User: How can a nanobody grip a site where aromatic side chains sit among arginines and a glutamate, so that covering the rings also means accommodating both kinds of charge? The target is a putative bacterial ArsR-family transcriptional regulator.

Target: MTDPGADVFKALADPTRRKILDELAERDGQTLFEICSRLAMRHQLGSSRQAISQHLDVLIAAGLVTSRREGRYKFHQLDTTPLAHLTDRWKKPEN

Starting nanobody: EVQLVESGGGVVQPGGSLRLSCAASGFTVSDYPMYWYRQAAGIERELIASISPRGRILYVDSVKGRFTISRDNSENTMYLQMNSLRAEDTGLYYCARTDAEDEDSPEAFDYWGQGTLVTVSS

Modelled complex:
């Protein structure tokens, strides 16, 4: 028994994961190396590649990040579809 | 064999300039994400600049506007031009590259140079 909204809420609860999403929103299609660089330089987060990879796994499991491999690169993309579902929960009726 | 050799460090007065070189062998510098780190005594290594294969460049705020990263594929060398140097820029400067196919692996092996020393003193 799972609540898809619960997965998204859990994924968003961590501030590092929110910063990852912020960086992907600004520039989509980043490798792990690029994400780690931006977090270290722009957010003062010296988290290891292993720690950031684990955060990405949580975001992927929540549907907020997708990835694709092109040659020797793995690019991560933002997917806001689960966020749209959350906002629909509280959408005001049309007037 | 993948090798990175830094050079260009030295002693310079505040306000001076240096250009560091990271000569690469065993790979093409434009094919990999690469970066410059620096390490002051007693402090953890700090990422200060990075350049992606697609040409995306980032700098830590403390060096923005003063340092410029670049690559020259004909020389297979990455550079760090350092202007307006300050005492806090003193440290050992390393270039680095992650493993080609494993840049997205959490256990990827990093290739490091031996470092080149920059001393900014009056």
């Amino acid at each position: 028994m799972t609540d898809p909204g619960a997965d998204v809420f859990k994924a968003l609860a961590d501030p590092t994961r929110r910063k990852i999403l912020d960086e992907l929103a600004e520039r989509d299609g980043q490798t792990l190396f690029e994400i780690c660089s931006r977090l270290a330089m722009r957010h003062q987060l010296g988290s290891s590649r292993q720690a950031i990879s684990q955060h990405l796994d949580v975001l992927i499991a929540a549907g907020l990040v997708t990835s694709r491999r092109e040659g020797r690169y793995k690019f991560h993309q933002l997917d806001t579809t689960p966020l749209a579902h959350l906002t629909d929960r509280w959408k005001k009726p049309e007037n | 064999e993948v090798q990175l050799v830094e050079s260009g460090g030295g002693v310079v007065q505040p306000g001076g300039s240096l250009r560091l070189s990271c000569a690469a062998s065993g790979f093409t510098v434009s094919d990999y994400p690469m970066y410059w780190y620096r390490q002051a005594a007693g402090i953890e290594r700090e990422l200060i600049a990075s350049i992606s294969p697609r040409g995306r460049i980032l700098y830590v705020d403390s060096v923005k506007g003063r340092f410029t990263i670049s690559r020259d594929n004909s020389e297979n060398t990455m550079y760090l031009q350092m202007n307006s140097l300050r005492a806090e820029d003193t440290g050992l400067y390393y270039c680095a590259r992650t493993d080609a196919e494993d840049e997205d692996s959490p256990e990827a092996f990093d290739y490091w140079g031996q470092g080149t020393l920059v001393t900014v003193s009056s």

Expert: The starting design sets Pro33 and Tyr35 against the target's helical Phe33. Its CDR2 loop lies by target Glu34 and Arg38, while its acidic CDR3 reaches target Arg49 and Lys74. All structures and effects on binding here are computed, not measured. Numbering is sequential along each chain, with no antibody scheme.

User: Is D104V a favourable mutation for binding?

Expert: No, it is predicted to be unfavourable. Asp104 in CDR3 rests against Lys74 on a target strand. Valine removes a polar, negative group beside that lysine, a plausible cost, though the variant has no reliable pose to confirm it. The start remains the current lead.

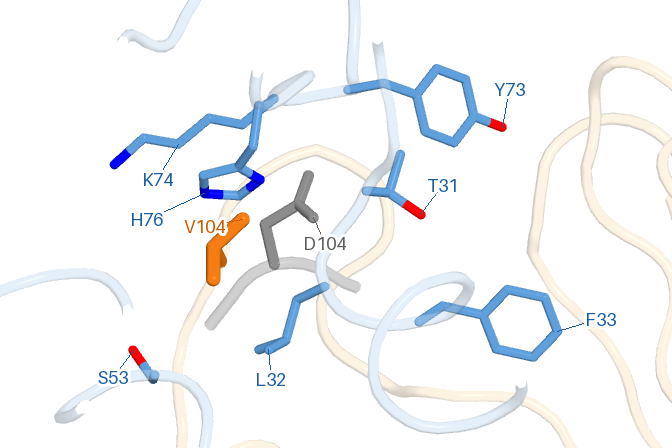
D104V near target Leu32, Tyr73 and Lys74, with the old side chain gray, the new one orange and target residues blue. These views use one predicted model apiece and draw its polar contacts as dashes; a bond that most other predictions lack is treated as absent in the text.

User: Is D31W/P33Y/D104Q a weaker or stronger partner?

Expert: Weaker, the prediction suggests. In the current lead, Asp31 of CDR1 forms a salt bridge with target Arg72, Pro33 meets target Phe33, and Asp104 meets target Lys74. Lost charge or added bulk could be responsible, but the new geometry is uncertain.

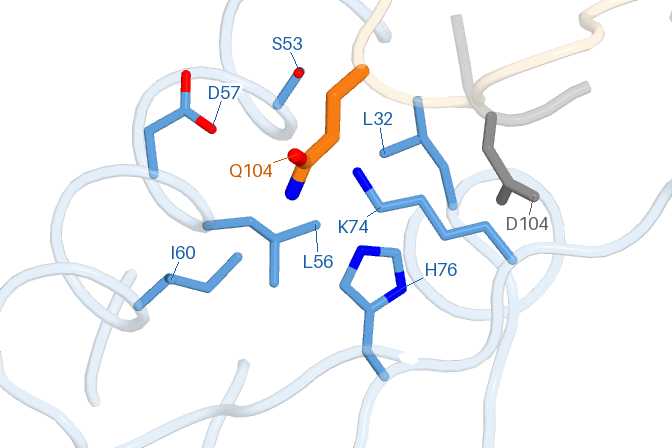
D104Q, laid onto the earlier pose, near target Leu32, Lys74 and His76.

User: Does P33A/Y35E/R56I help or hurt?

Expert: Neither, as modelled, so the current lead stays. Pro33 and Tyr35 both touch target Phe33, while Arg56 in CDR2 lies against the like-charged target Arg27. Relieving that repulsion might offset poorer packing, but without a dependable pose the contacts cannot explain the tie.

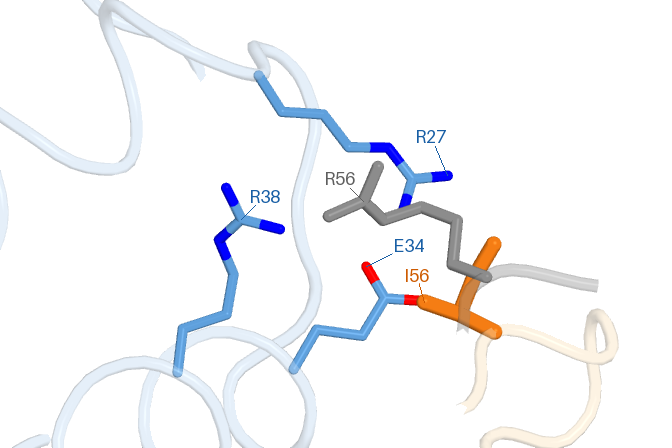
R56I beside target Arg27, Glu34 and Arg38.

User: Does R56Y/E101P/D110L hold the target more firmly than the current lead does?

Expert: Yes, more firmly by prediction, and it becomes the current lead. Tyr56 lies against target Arg27 and Glu34 and hydrogen-bonds to target Arg38, offering a neutral ring where positive charges faced each other. In CDR3, Pro101 gives up contact with target Arg72, and Leu110 loses the salt bridge to target Arg49. That arginine instead pairs with binder Glu107 and bonds to the backbone of binder Ser105. No single mutation can take the credit.

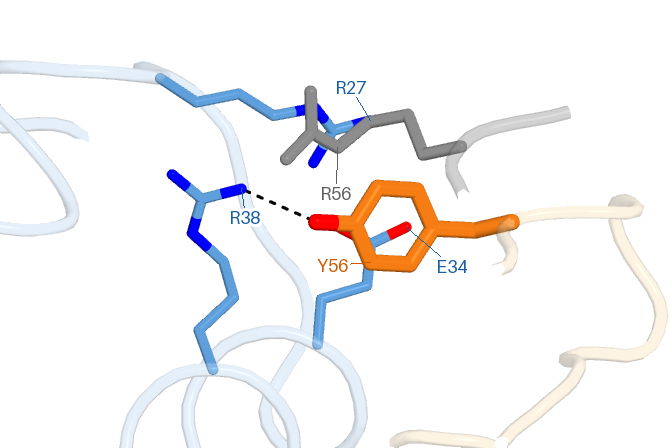
R56Y beside target Arg27, Glu34 and Arg38.

User: Is Y35K/R54F/S105P a favourable change?

Expert: No, the prediction is strongly unfavourable, with no trustworthy pose. Arg54 in CDR2 pairs with target Glu34 and leans on target Tyr73 and Phe75; phenylalanine cannot supply that charge. Lys35 removes a ring from beside target Phe33, and Pro105 constrains backbone that bonds to target Arg49. Any of these could contribute.

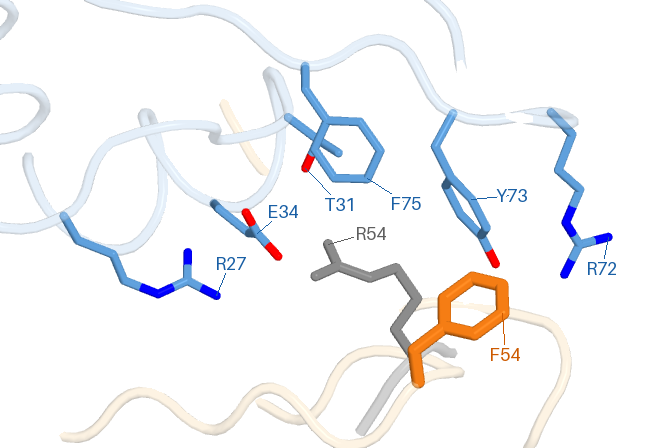
R54F, laid onto the earlier pose, near target Glu34, Tyr73 and Phe75.

User: Does Y35R/P53D/D104P make a weaker or stronger partner?

Expert: Much weaker, as computed. Tyr35 contacts target Phe33, Pro53 only grazes target Arg72 and Tyr73, and Asp104 hydrogen-bonds to the backbone of target Lys74. Proline cannot reproduce that side-chain bond, and arginine may suit the aromatic patch poorly, although the variant cannot be placed reliably.

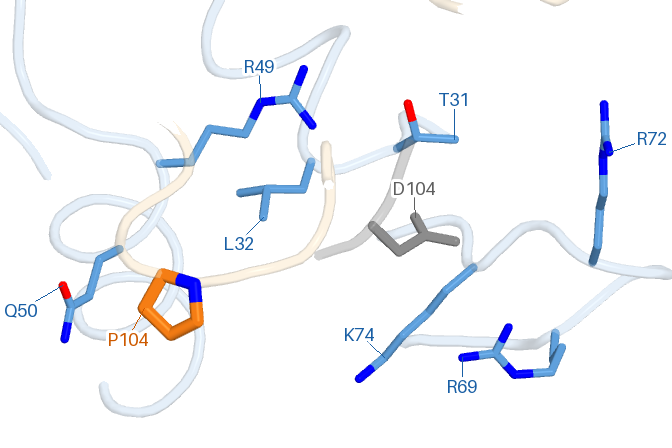
D104P, laid onto the earlier pose, near target Leu32, Arg49 and Lys74.

User: Does P33F/L58N/E107Q help or hurt?

Expert: It hurts predicted binding badly, leaving the pose unresolved. Leu58 in CDR2 lies along the target helix at Ser37, Arg38 and Met41, where polar asparagine probably packs less well. Gln107 also lacks the charge for a salt bridge with target Arg49, and phenylalanine in place of binder Pro33 may crowd target Phe33.

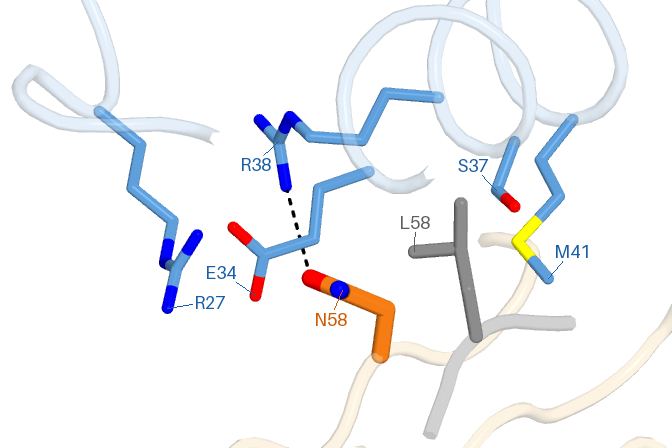
L58N beside target Ser37, Arg38 and Met41.

User: Is the target held more firmly with S50H/S105W/E107Q?

Expert: No, far less firmly in the prediction. Ser50 in CDR2 sits just within reach of target Phe33, Ser37 and Met41, while Ser105 and Glu107 engage target Arg49. Rings may not fit where these small serines sit, but no clear pose separates that effect from the lost charge.

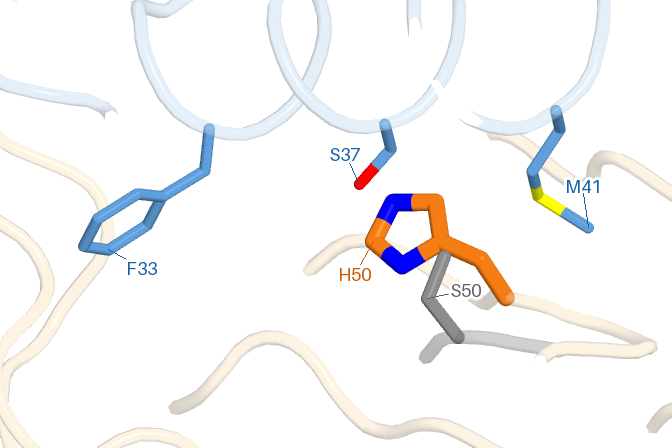
S50H beside target Phe33, Ser37 and Met41.

User: Is Y56V alone favourable?

Expert: It is predicted to be neutral, so the current lead keeps Tyr56. Valine still touches target Glu34 but loses tyrosine's contacts with target Arg27 and Arg38. Nearby, binder Ser50 gains packing against target Phe33 and a hydrogen bond to target Ser37, which binder Leu58 stops touching. This trial suggests the tyrosine ring is dispensable, perhaps because its neighbours compensate.

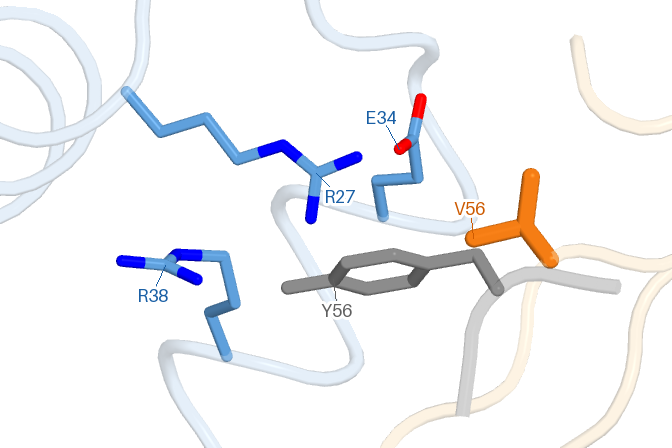
Y56V beside target Arg27, Glu34 and Arg38.

User: Is Y35W/R54N/Y56T a weaker or stronger partner?

Expert: Far weaker, it appears from the prediction, and without a settled pose. Asparagine lacks the reach and charge that Arg54 presents to target Glu34, and tryptophan needs more room than Tyr35 beside target Phe33. Thr56 resembles the tolerated valine in shape, making it a less likely cause.

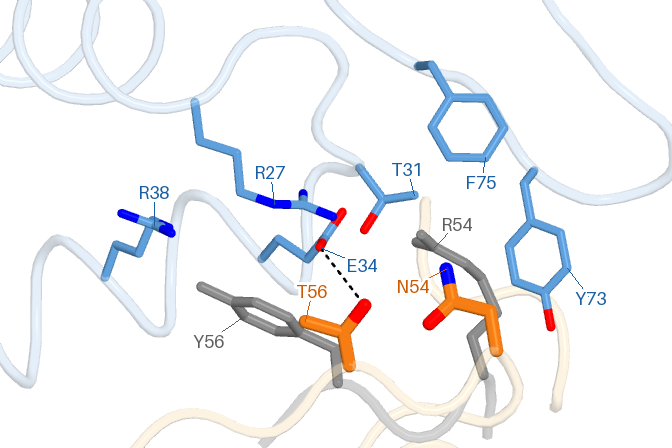
R54N/Y56T near target Arg27, Glu34, Arg38 and Phe75.

User: Does Y35M/L58Y/E103Q help or hurt?

Expert: It is expected to hurt greatly. Glu103 in CDR3 hydrogen-bonds to target Thr31, nestles against target Phe33 and Tyr73, and pairs backbone to backbone with that phenylalanine. Glutamine could alter this network, while Met35 and Tyr58 reshape the surface facing the target helix. The resulting contacts are uncertain.

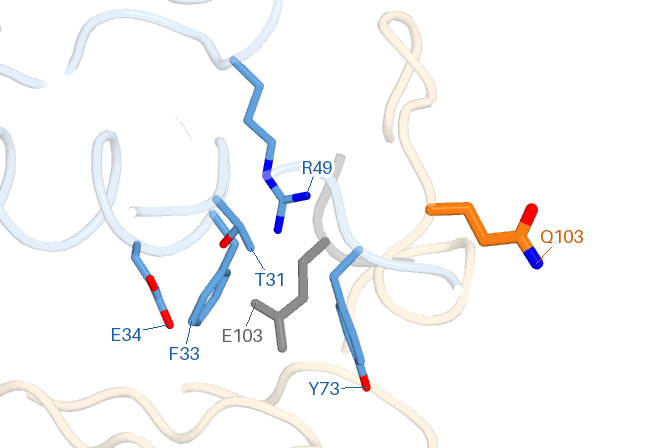
E103Q, laid onto the earlier pose, near target Thr31, Phe33 and Tyr73.

User: Does Y56W/E103Q/S105E give a firmer hold than the current lead?

Expert: No, the modelled hold is far looser, with no convincing pose. Gln103 again changes the partner of target Thr31, Trp56 adds bulk by target Arg27, and Glu105 replaces a serine whose backbone bonds to target Arg49. Adding an acid near that arginine is apparently not enough to carry this combination.

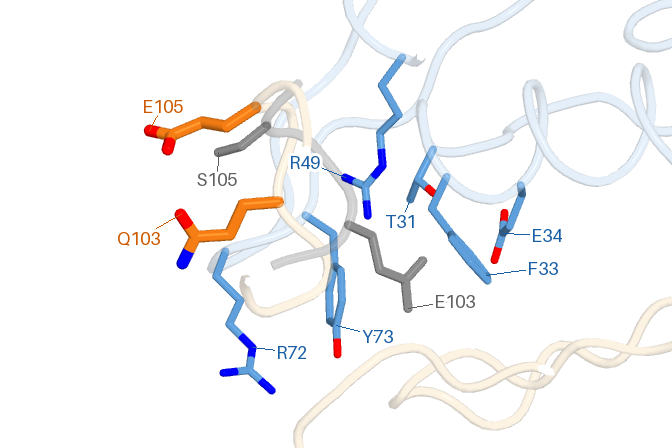
E103Q/S105E near target Thr31, Phe33, Arg49 and Tyr73.

User: Would P33L/Y56F/E107D be favourable?

Expert: No, it is computed to be unfavourable, and the nanobody docks differently. Binder residue 33 moves from target Phe33 to target Tyr73 and Phe75. Phe56, lacking the hydroxyl of tyrosine, leaves the target's Arg27 and Arg38 for its Arg68 and Phe75. The shorter Asp107 has no lasting contact in place of the bridge to target Arg49. The new contacts seem not to repay those lost.

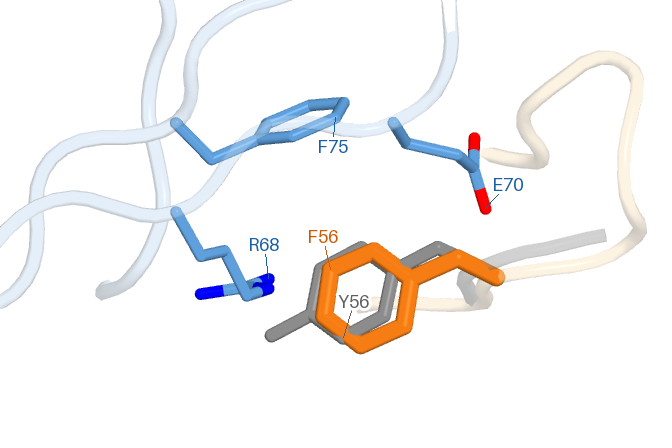
Y56F, with the old binder laid onto the new pose, near target Arg68, Glu70 and Phe75.

User: Is S50Y/D102L/S105A weaker or stronger?

Expert: Much weaker, by prediction. Tyrosine may overfill the space between binder Ser50 and the target helix, and Leu102 removes an acid at the fringe of target Arg49. Ala105 could in principle retain serine's backbone bond to that arginine, but no reliable pose shows whether it does.

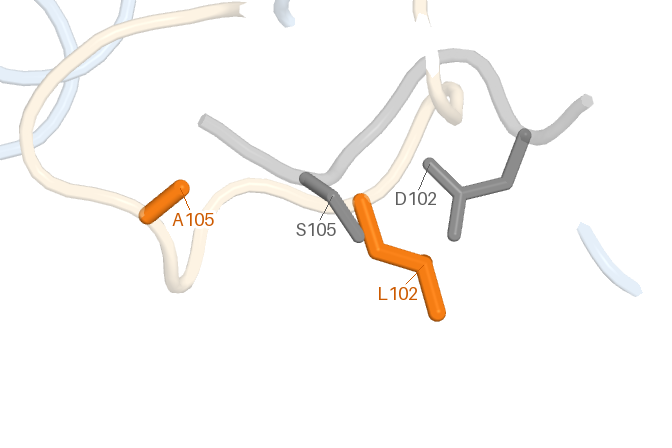
D102L/S105A, laid onto the earlier pose, with no target residue close enough to draw.

User: Does L110D help or hurt?

Expert: It helps predicted binding and is carried into the current lead. Leu110 has no stable partner, whereas the restored aspartate forms a salt bridge with target Arg49. Binder Asp99 also pairs with that arginine, and Glu103 and Pro106 gain backbone bonds to target Leu32 and Gln50, respectively. Some CDR3 contacts lapse, including Asp104's bond to target Lys74. This trial isolates the benefit of Asp110, suggesting that R56Y/E101P/D110L came out ahead despite its leucine.

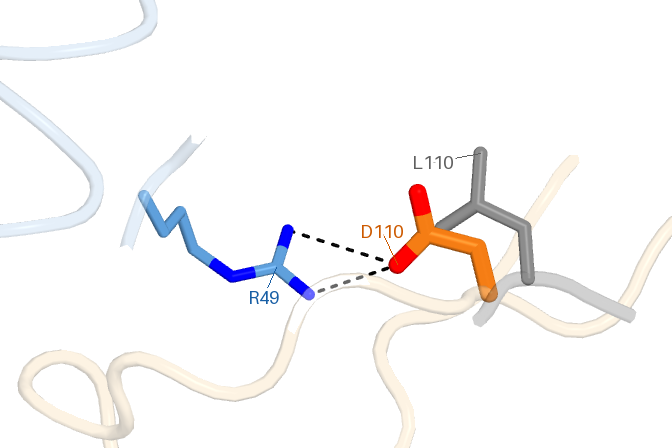
L110D beside target Arg49.

User: Does I51T/R54Q/D110S leave the target bound more firmly?

Expert: No, much less firmly, as modelled. Gln54 and Ser110 remove the charges that pair with target Glu34 and Arg49, while Ile51 in CDR2 only brushes target Phe33. Losing the salt bridges is a reasonable explanation, though the variant's placement is unclear.

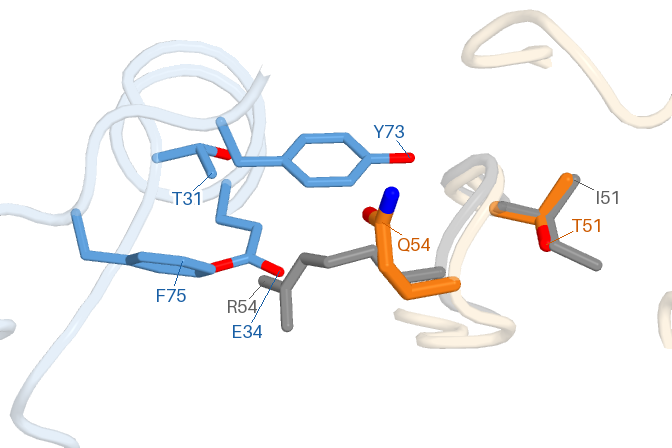
R54Q/I51T, laid onto the earlier pose, near target Glu34, Tyr73 and Phe75.

User: Is Y56R/E107S/A108G a favourable change?

Expert: Yes, it is predicted to be favourable and becomes the current lead. Arg56 keeps tyrosine's contacts with target Arg27 and Glu34, adds a salt bridge to that glutamate and reaches target Phe33. This may outweigh repulsion from target Arg27 and Arg38. Ser107 retains a backbone bond to target Arg49, which Gly108, like alanine, merely skims. Framework Leu47 gains contact with target Ser37 and Ala40, and binder Ser50 bonds to that serine. The mutations' separate contributions are unknown.

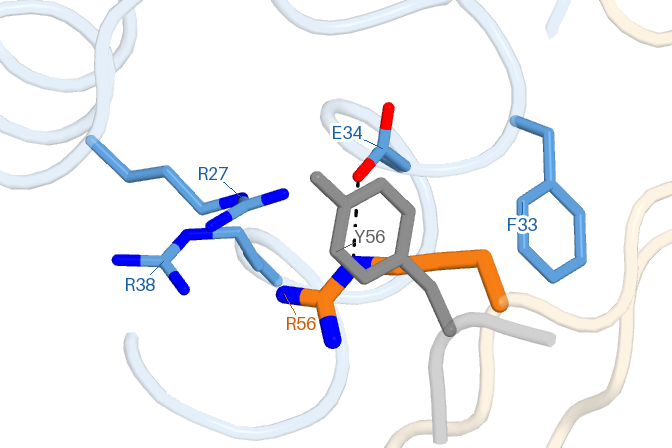
Y56R beside target Arg27, Phe33, Glu34 and Arg38.

User: Which design comes out best overall?

Expert: That one, with predicted binding far better than the start's and a confidently modelled interface. Arg56 and Asp110 are back as they began, so the net difference is E101P/E107S/A108G. These CDR3 side chains make little direct contact, so they may act through loop shape or reduced negative charge.

Final nanobody: EVQLVESGGGVVQPGGSLRLSCAASGFTVSDYPMYWYRQAAGIERELIASISPRGRILYVDSVKGRFTISRDNSENTMYLQMNSLRAEDTGLYYCARTDAPDEDSPSGFDYWGQGTLVTVSS

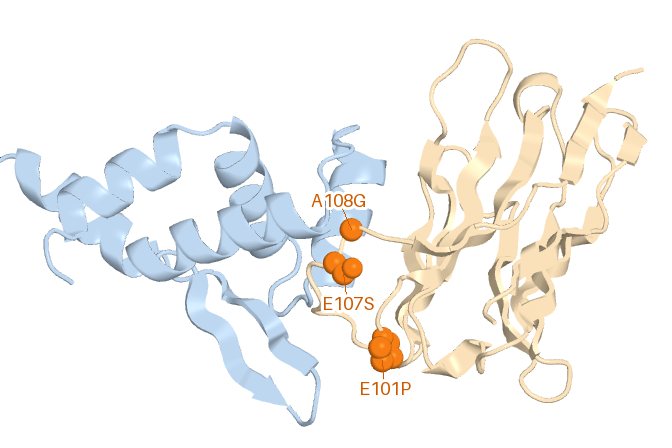
The final complex, with the target pale blue, the binder pale orange and the E101P/E107S/A108G side chains as orange spheres.

User: What does this target want from a binder?

Expert: The predictions favour a close-fitting cover for the target helix from Phe33 to Met41, built from binder Pro33, aromatic Tyr35, nonpolar Leu47 and Leu58, and small Ser50. They also favour matched charges, with binder Arg54 and Arg56 at target Glu34 and binder Asp110 at target Arg49, although position 56 also accommodates tyrosine or valine. Binder Glu103 and Asp104 supply acidic hydrogen-bond acceptors for target Thr31 and the backbone of target Leu32 and Lys74.

The clearest things to avoid are valine at binder position 104 and leucine at 110, each compared directly with aspartate. Replacing Arg54, Leu58 or Glu103, enlarging Ser50 and most changes to Pro33 or Tyr35 also accompany weaker predicted binding, but that evidence comes only from combined mutations.